Client: The target is a DNA methylase from Pseudomonas: MPPKHRPLPAWHKQRARELRTTATDAEVRLWYCLRSGRLGGLKFRRQHPLPPYILDFYCEAAKLAVELDGSQHGGEDDAARTLDLEREGIMVLRFWNDQALKETEAVLQEIYRVASERIALLTL

The starting nanobody, numbered sequentially along its chain, is: QVQLQESGGGLVQAGGSLRLSCAASEHTSRIQTVGWFRQAPGKEREFVAAIIVGDGRTYYADSVKGRFTISRDNAKRTQYLQMSSLKPEDTAVYYCAASRYMVTGSLPYYYNYWGQGTQVTVSS

The predicted pose of the binder on its target:
């Protein structure tokens, strides 16, 4: 569908970008940048299962999970989840949905820096 | 370069209260998380508390839940740790920390900037 000039629905002008479209768009935007080794050859997987959790994005070489805030709206205990993952040797790096959309390059630079540092530490 | 300066440490009796403060010395970089760590002699630096700058979510180590409260005045770029019901086991050097990431974990290397530390001593 080609780009359009028509405005979004009226309720969207009020709230929608913060609540629904931001979360969906952020995950899609970040995956587009991470897939197929596009970020410096790093191999990320999307929706990686690690029961009882599913990780938004996961790089095995770096033992690094990248999570977007608002990808789940269930009010989960983020700290308990992170501690469980840390016990498995996994570092969790989280970003705001808005941050991933509005500052994508800065987010990618941080992911690359952290993943690279982790790989160096883990291969010593 | 952000520099962090702690204050408010000292000697206090068990059951007492103490409030630590931490101020940034200059404005640089986007800070997403601020927190407190502590280190007792001969032990690893351990997580105490963190607050997410963007929305005020707080996280605590189990050992301090219900006794310590982290807060932040965003306008002053100052964070506080209110410590109550202090125990001799709380004796440590307390470090202020800040991160460019949204941190939900307890690992020190999530944090980019560190203060010099302030001694808290809890006597019986």
């Amino acid at each position: 569908m080609p780009p359009k000039h028509r405005p979004l629905p009226a309720w969207h002008k009020q709230r929608a970008r913060e609540l629904r479209t931001t979360a969906t768009d952020a995950e899609v935007r970040l995956w587009y940048c991470l897939r197929s080794g596009r970020l410096g050859g790093l191999k990320f997987r999307r929706q990686h299962p690690l029961p009882p959790y599913i990780l938004d994005f996961y790089c095995e070489a770096a033992k690094l999970a990248v999570e977007l805030d608002g990808s789940q709206h269930g009010g989960e205990d983020d700290a308990a989840r992170t501690l469980d993952l840390e016990r498995e040797g996994i570092m969790v790096l989280r970003f705001w949905n808005d941050q991933a959309l509005k500052e994508t390059e800065a987010v990618l630079q941080e992911i690359y820096r952290v993943a690279s540092e982790r790989i160096a530490l883990l291969t010593l | 370069q952000v520099q962090l300066q702690e204050s408010g440490g000292g000697l206090v009796q068990a059951g007492g209260s103490l409030r630590l403060s931490c101020a940034a010395s200059e404005h640089t970089s986007r800070i997403q998380t601020v927190g407190w760590f502590r280190q007792a002699p001969g032990k690893e630096r351990e997580f105490v508390a963190a607050i997410i700058v963007g929305d005020g979510r707080t996280y605590y180590a189990d050992s301090v839940k219900g006794r310590f409260t982290i807060s932040r005045d965003n306008a002053k770029r100052t964070q506080y740790l209110q410590m109550s019901s202090l125990k001799p086991e709380d004796t440590a050097v307390y470090y202020c920390a800040a991160s460019r990431y949204m941190v939900t974990g307890s690992l020190p290397y999530y944090y980019n900037y560190w203060g010099q530390g302030t001694q808290v001593t809890v006597s019986s």

Consultant: All the structures and binding effects we discuss are computed predictions, not measurements.

Client: The first candidate changes Y to K at position 110, in the binder's CDR3. Y110 lies against target M91 and V92 and hydrogen-bonds to E86 and the V92 backbone. Does this favour binding or disfavour it?

Consultant: It is predicted to disfavour it strongly. No reliable complex emerges. Lysine probably cannot replace a ring that supplies both packing and hydrogen bonds.

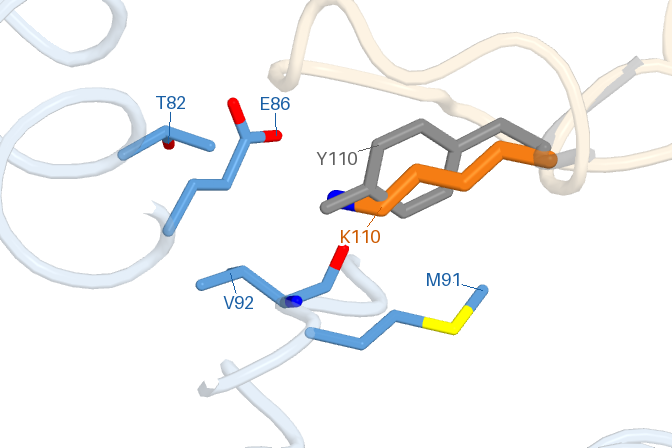
Y110K laid onto the earlier pose near target E86, M91 and V92, with the old side chain gray, the new one orange and target residues blue. Dashes in these pictures mark polar contacts in a single prediction; the description keeps to bonds found in a majority of the models.

Client: Binder G105 only grazes target T82 and E86. Is binding worse or better with G to I at position 105?

Consultant: Far worse, in the prediction. There is no convincing binding mode, perhaps because this spot needs glycine's small size or backbone freedom.

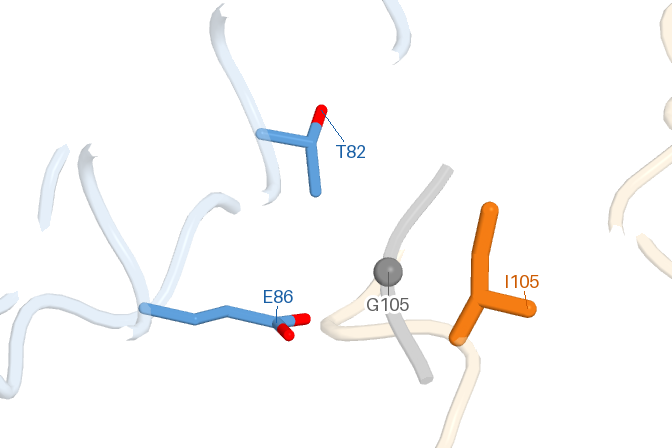
G105I beside target T82 and E86.

Client: Take D to W at position 55 with M to Q at position 102. Both original residues touch target W96, and the methionine also meets D69 and R94. Is this predicted to strengthen or weaken binding?

Consultant: To weaken it greatly. The binder finds no dependable placement, and the blame cannot be divided between the substitutions.

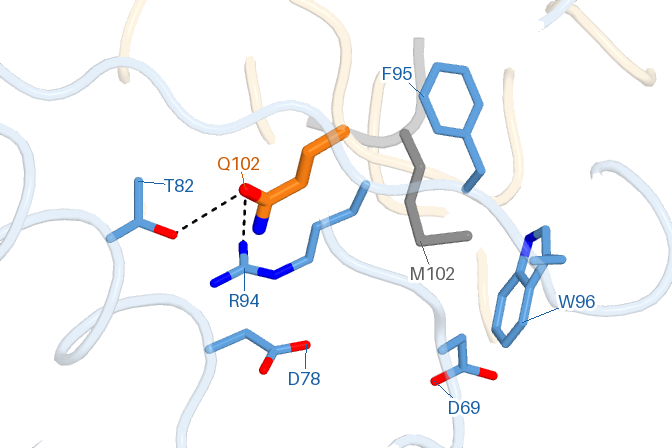
M102Q among target D69, R94, F95 and W96.

Client: Binder R100 forms a salt bridge with target E110 but sits near the like-charged R113. Does R to H at position 100 leave affinity intact?

Consultant: Yes, predicted affinity is intact, and the starting design remains the current lead. Histidine hardly reaches E110, and binder I52 leaves target W96. Reduced repulsion may offset the lost attraction.

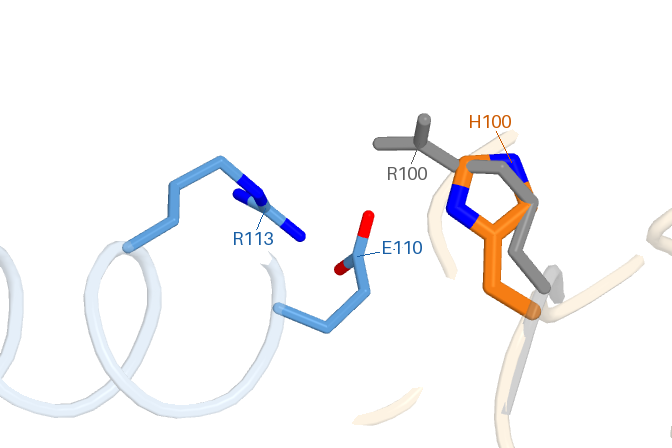
R100H near target E110 and R113.

Client: Binder G54 brushes target W96, while binder Y101 rests against target L93, E110 and V114 and hydrogen-bonds to E110 and R113. Can I order G to N at position 54 with Y to A at position 101 without losing binding?

Consultant: Yes, predicted binding improves greatly, making this the current lead. N54 packs against target W96, and A101 against target F95. Binder R30 gains contact with target A106, and binder Q32 and R100 with target Q99, though some contacts go, including binder R57's salt bridge to target D69. Removing the bulky ring may let the binder settle differently, but neither substitution earns sole credit.

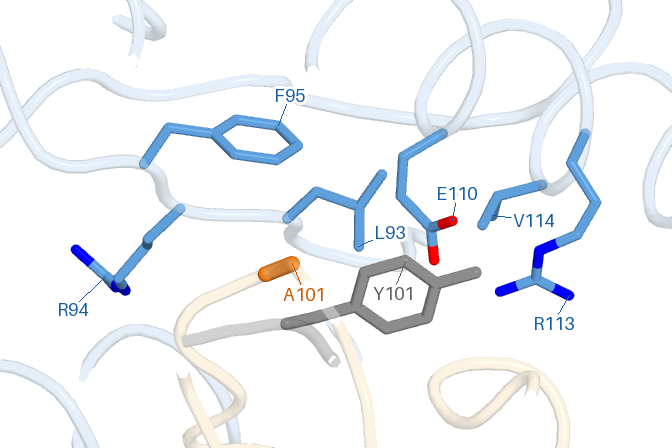
Y101A among target L93, F95, E110, R113 and V114.

Client: Binder Y111 scarcely meets target R113. Does Y to E at position 111 favour binding or disfavour it?

Consultant: The prediction disfavours it. The binder adopts a different pose, with E111 against target W96 and hydrogen-bonded to the Q72 backbone. The tyrosine may have supported CDR3's shape.

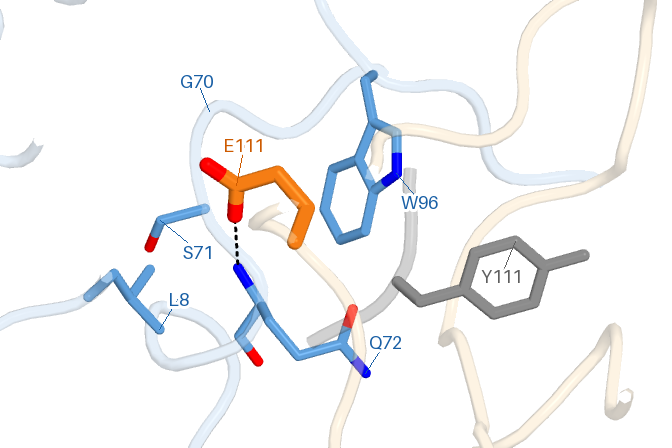
Y111E near target Q72 and W96, with the old binder laid onto the new pose.

Client: In the current lead, S106 just skims target E86. Is binding worse or better with S to R at position 106?

Consultant: Better, as modelled, and this becomes the current lead. R106 lies against target L83, and its backbone hydrogen-bonds to E86. Arginine's long chain probably adds packing, and its charge may suit the acidic surroundings, though no salt bridge appears.

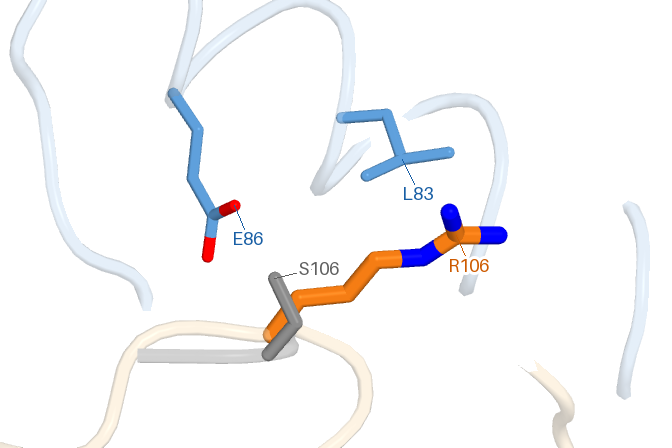
R106 replacing serine beside target L83 and E86.

Client: In CDR2, D55 touches target W96, and Y59 touches target G75 and A79. Is D to S at position 55 with Y to F at position 59 predicted to strengthen or weaken binding?

Consultant: To weaken it. S55 has no lasting contact, and F59 keeps only A79. Either loss could be responsible.

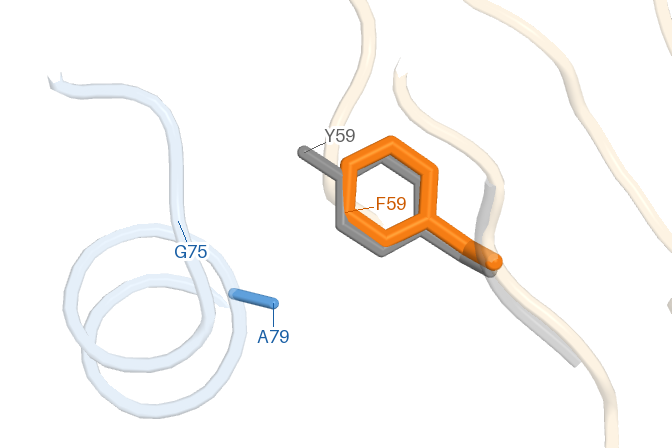
Y59F beside target G75 and A79.

Client: Binder A101 sits against target F95. Does A to D at position 101 leave affinity intact?

Consultant: No, predicted affinity drops sharply. No credible complex forms, probably because burying a carboxylate beside hydrophobic F95 and near target E110 is costly.

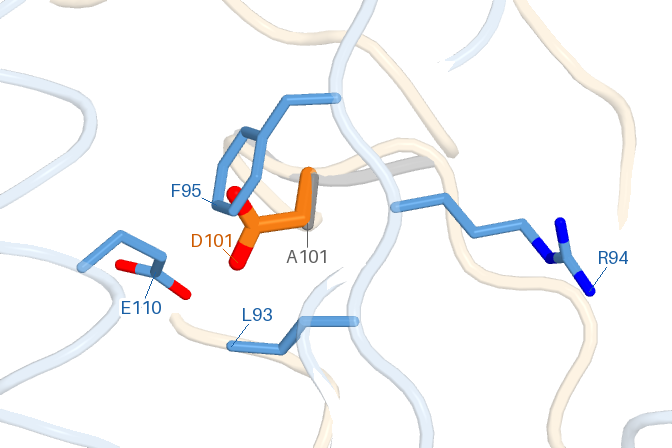
A101D laid onto the earlier pose, near target L93, F95 and E110.

Client: Binder Y59 contacts target G75 and A79, and binder L107 contacts target E86 and M91. Can I safely order Y to P at position 59 with L to Y at position 107?

Consultant: No, binding is expected to fall steeply. P59 loses steady contact, and Y107 keeps only M91. Contacts shift elsewhere too, with binder T104 leaving target D78 and binder Y109 reaching target R113 and R118. Proline may distort the backbone, or the larger ring may displace CDR3.

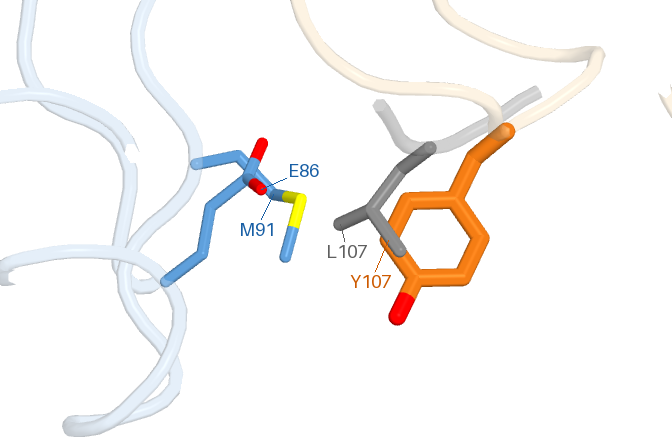
L107Y beside target E86 and M91.

Client: Consider D to L at position 55 with Y to M at position 59, replacing the residues that touch target W96, G75 and A79. Does that favour binding or disfavour it?

Consultant: It disfavours predicted binding. L55 reaches target Q72, H73 and W96, but M59 holds no stable contact, and binder R57 loses its salt bridge to target D78. The added packing apparently fails to cover the losses.

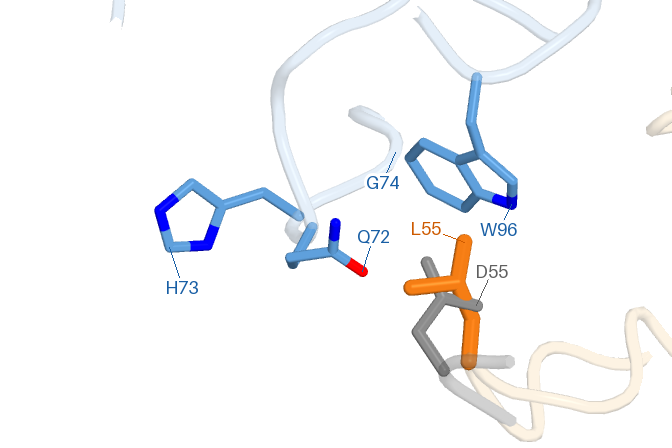
D55L near target Q72, H73 and W96.

Client: Binder M102 nestles among target D69, R94, F95 and W96, with a backbone-to-backbone hydrogen bond to R94. Is binding worse or better with M to Q at position 102 alone?

Consultant: Worse, by prediction. Q102 keeps the backbone bond and the packing against R94 and W96, but loses D69 and F95. A polar amide seems to fill this partly aromatic site less well than methionine.

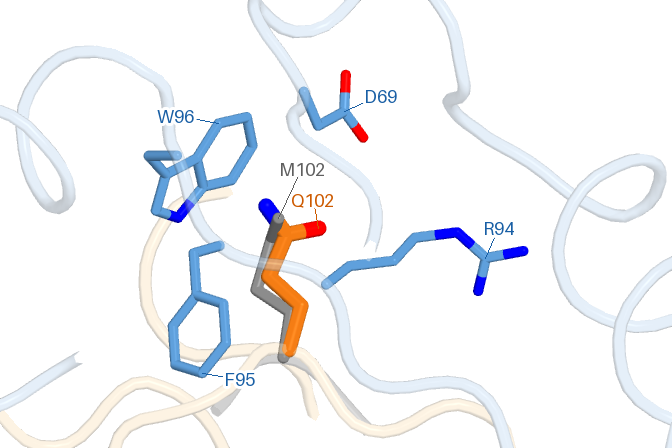
M102Q beside target D69, R94, F95 and W96.

Client: Binder Y109 leans on target M91 and L121. Is Y to R at position 109 predicted to strengthen or weaken binding?

Consultant: Neither; predicted binding stays about the same, so the current lead stands. R109 keeps both contacts and adds a backbone hydrogen bond to target R113. Its long chain plausibly stands in for the ring.

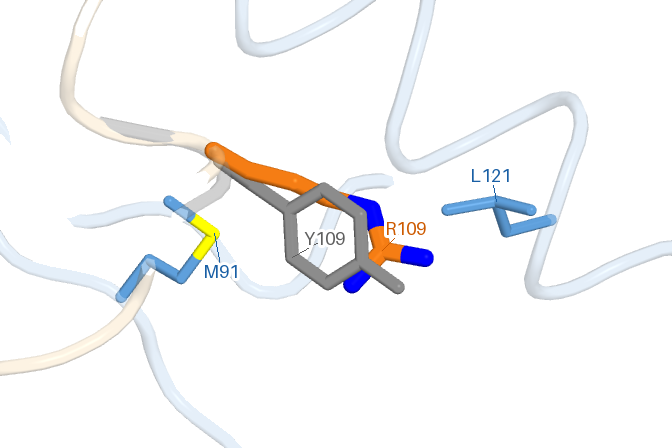
Y109R beside target M91 and L121.

Client: Does Y to S at position 109, removing that ring from target M91 and L121, leave affinity intact?

Consultant: Yes, computed affinity holds, though the substitution is not kept. S109 makes only glancing contacts, suggesting that the ring's packing is dispensable.

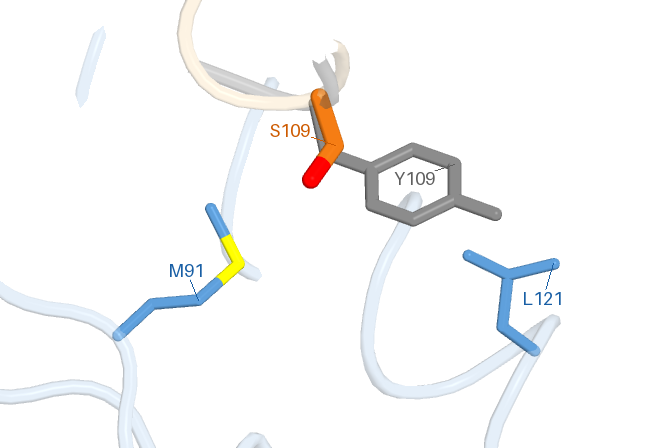
Y109S beside target M91 and L121.

Client: Binder T104 touches target D78 and hydrogen-bonds to T82 and R94. Can I order T to Y at position 104 without worrying?

Consultant: No, predicted binding drops. Y104 spreads over target D78, A79, T82 and R94 without those hydrogen bonds, and binder R57 loses its salt bridge to D78. A short hydroxyl-bearing side chain probably fits better.

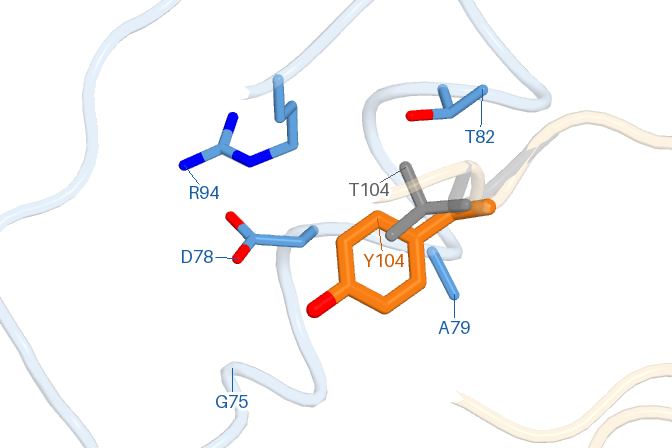
T104Y among target D78, A79, T82 and R94.

Client: The current lead still has Y109 against target M91 and L121. Does Y to G at position 109 favour binding or disfavour it?

Consultant: It favours predicted binding, and this becomes the current lead. G109 gives up the packing and makes a backbone hydrogen bond to target R113. Arginine makes that bond too without benefit, so contacts alone don't explain the gain. Glycine may let the loop bend with less strain.

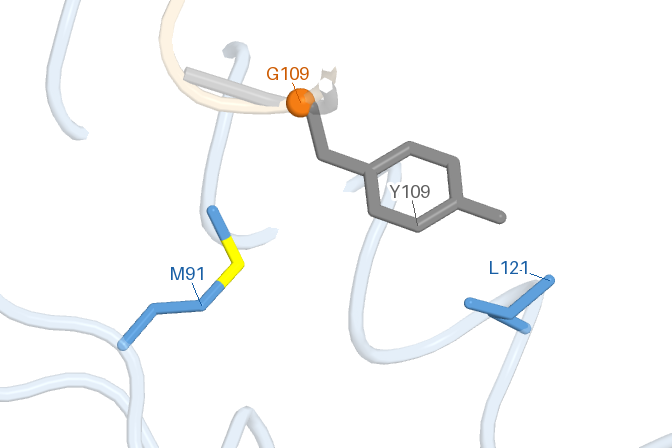
Y109G beside target M91 and L121.

Client: Binder R100 now makes a backbone hydrogen bond to target Q99. Is binding worse or better with R to H at position 100 here?

Consultant: Neither; the prediction is essentially unchanged, and arginine stays. H100 keeps the bond, presumably because it needs no particular side chain, while binder N112 loses its packing against target R113.

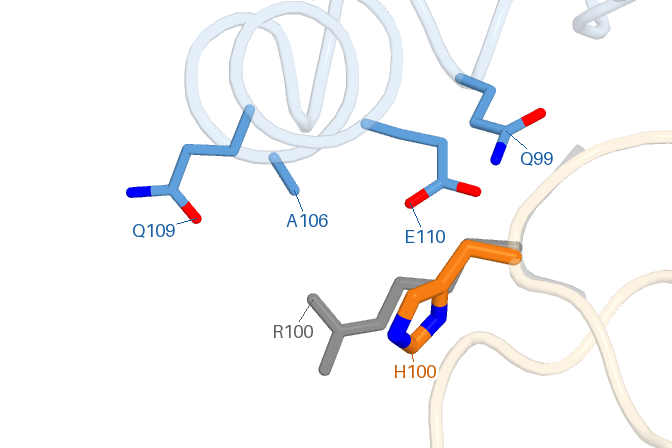
R100H near target Q99, A106, Q109 and E110.

Client: Binder G105 lightly touches target T82 and E86. Is G to D at position 105 predicted to strengthen or weaken binding?

Consultant: To weaken it severely. As with isoleucine, no trustworthy pose emerges, which points to size or backbone geometry more than charge.

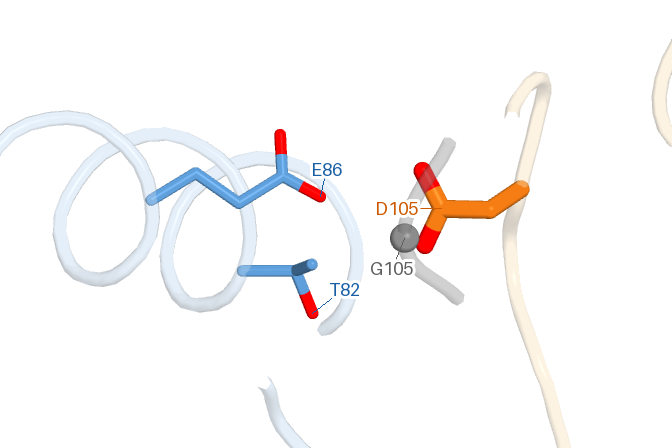
G105D beside target T82 and E86.

Client: Which design is best overall, and what does this target want?

Consultant: The best carries G to N at position 54, Y to A at 101, S to R at 106 and Y to G at 109. It is predicted to bind far better than the start, with a confidently modelled interface: QVQLQESGGGLVQAGGSLRLSCAASEHTSRIQTVGWFRQAPGKEREFVAAIIVNDGRTYYADSVKGRFTISRDNAKRTQYLQMSSLKPEDTAVYYCAASRAMVTGRLPGYYNYWGQGTQVTVSS

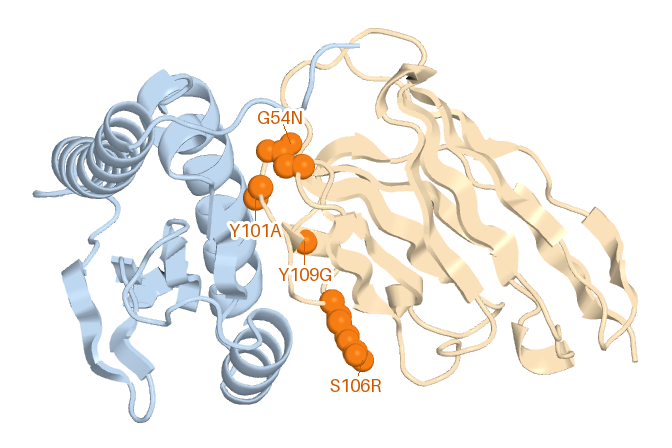
The final complex, with the target pale blue, the binder pale orange and side chains that differ from the start as orange spheres.

Consultant: The predictions favour a CDR3 that covers the target strand from M91 to F95 and the helix from D78 to E86. On the strand, that means a small, uncharged residue at binder position 101, hydrophobic methionine at 102 and tyrosine at 110. On the helix, it means hydrogen-bonding threonine at 104, glycine at 105 and arginine at 106. Binder Q32, N54 and D55 gather around target W96, while binder R57 pairs with target D78 and binder Y59 covers target A79.

Binder position 100 accepts arginine or histidine, and 109 tolerates variety but does best with glycine. The predictions discourage side chains at 105, acids at 101 or 111, lysine at 110, glutamine at 102 and a large ring at 104. Substitutions at 55, 59 and 107 also fare poorly, though they appear only in pairs, so their individual effects remain uncertain.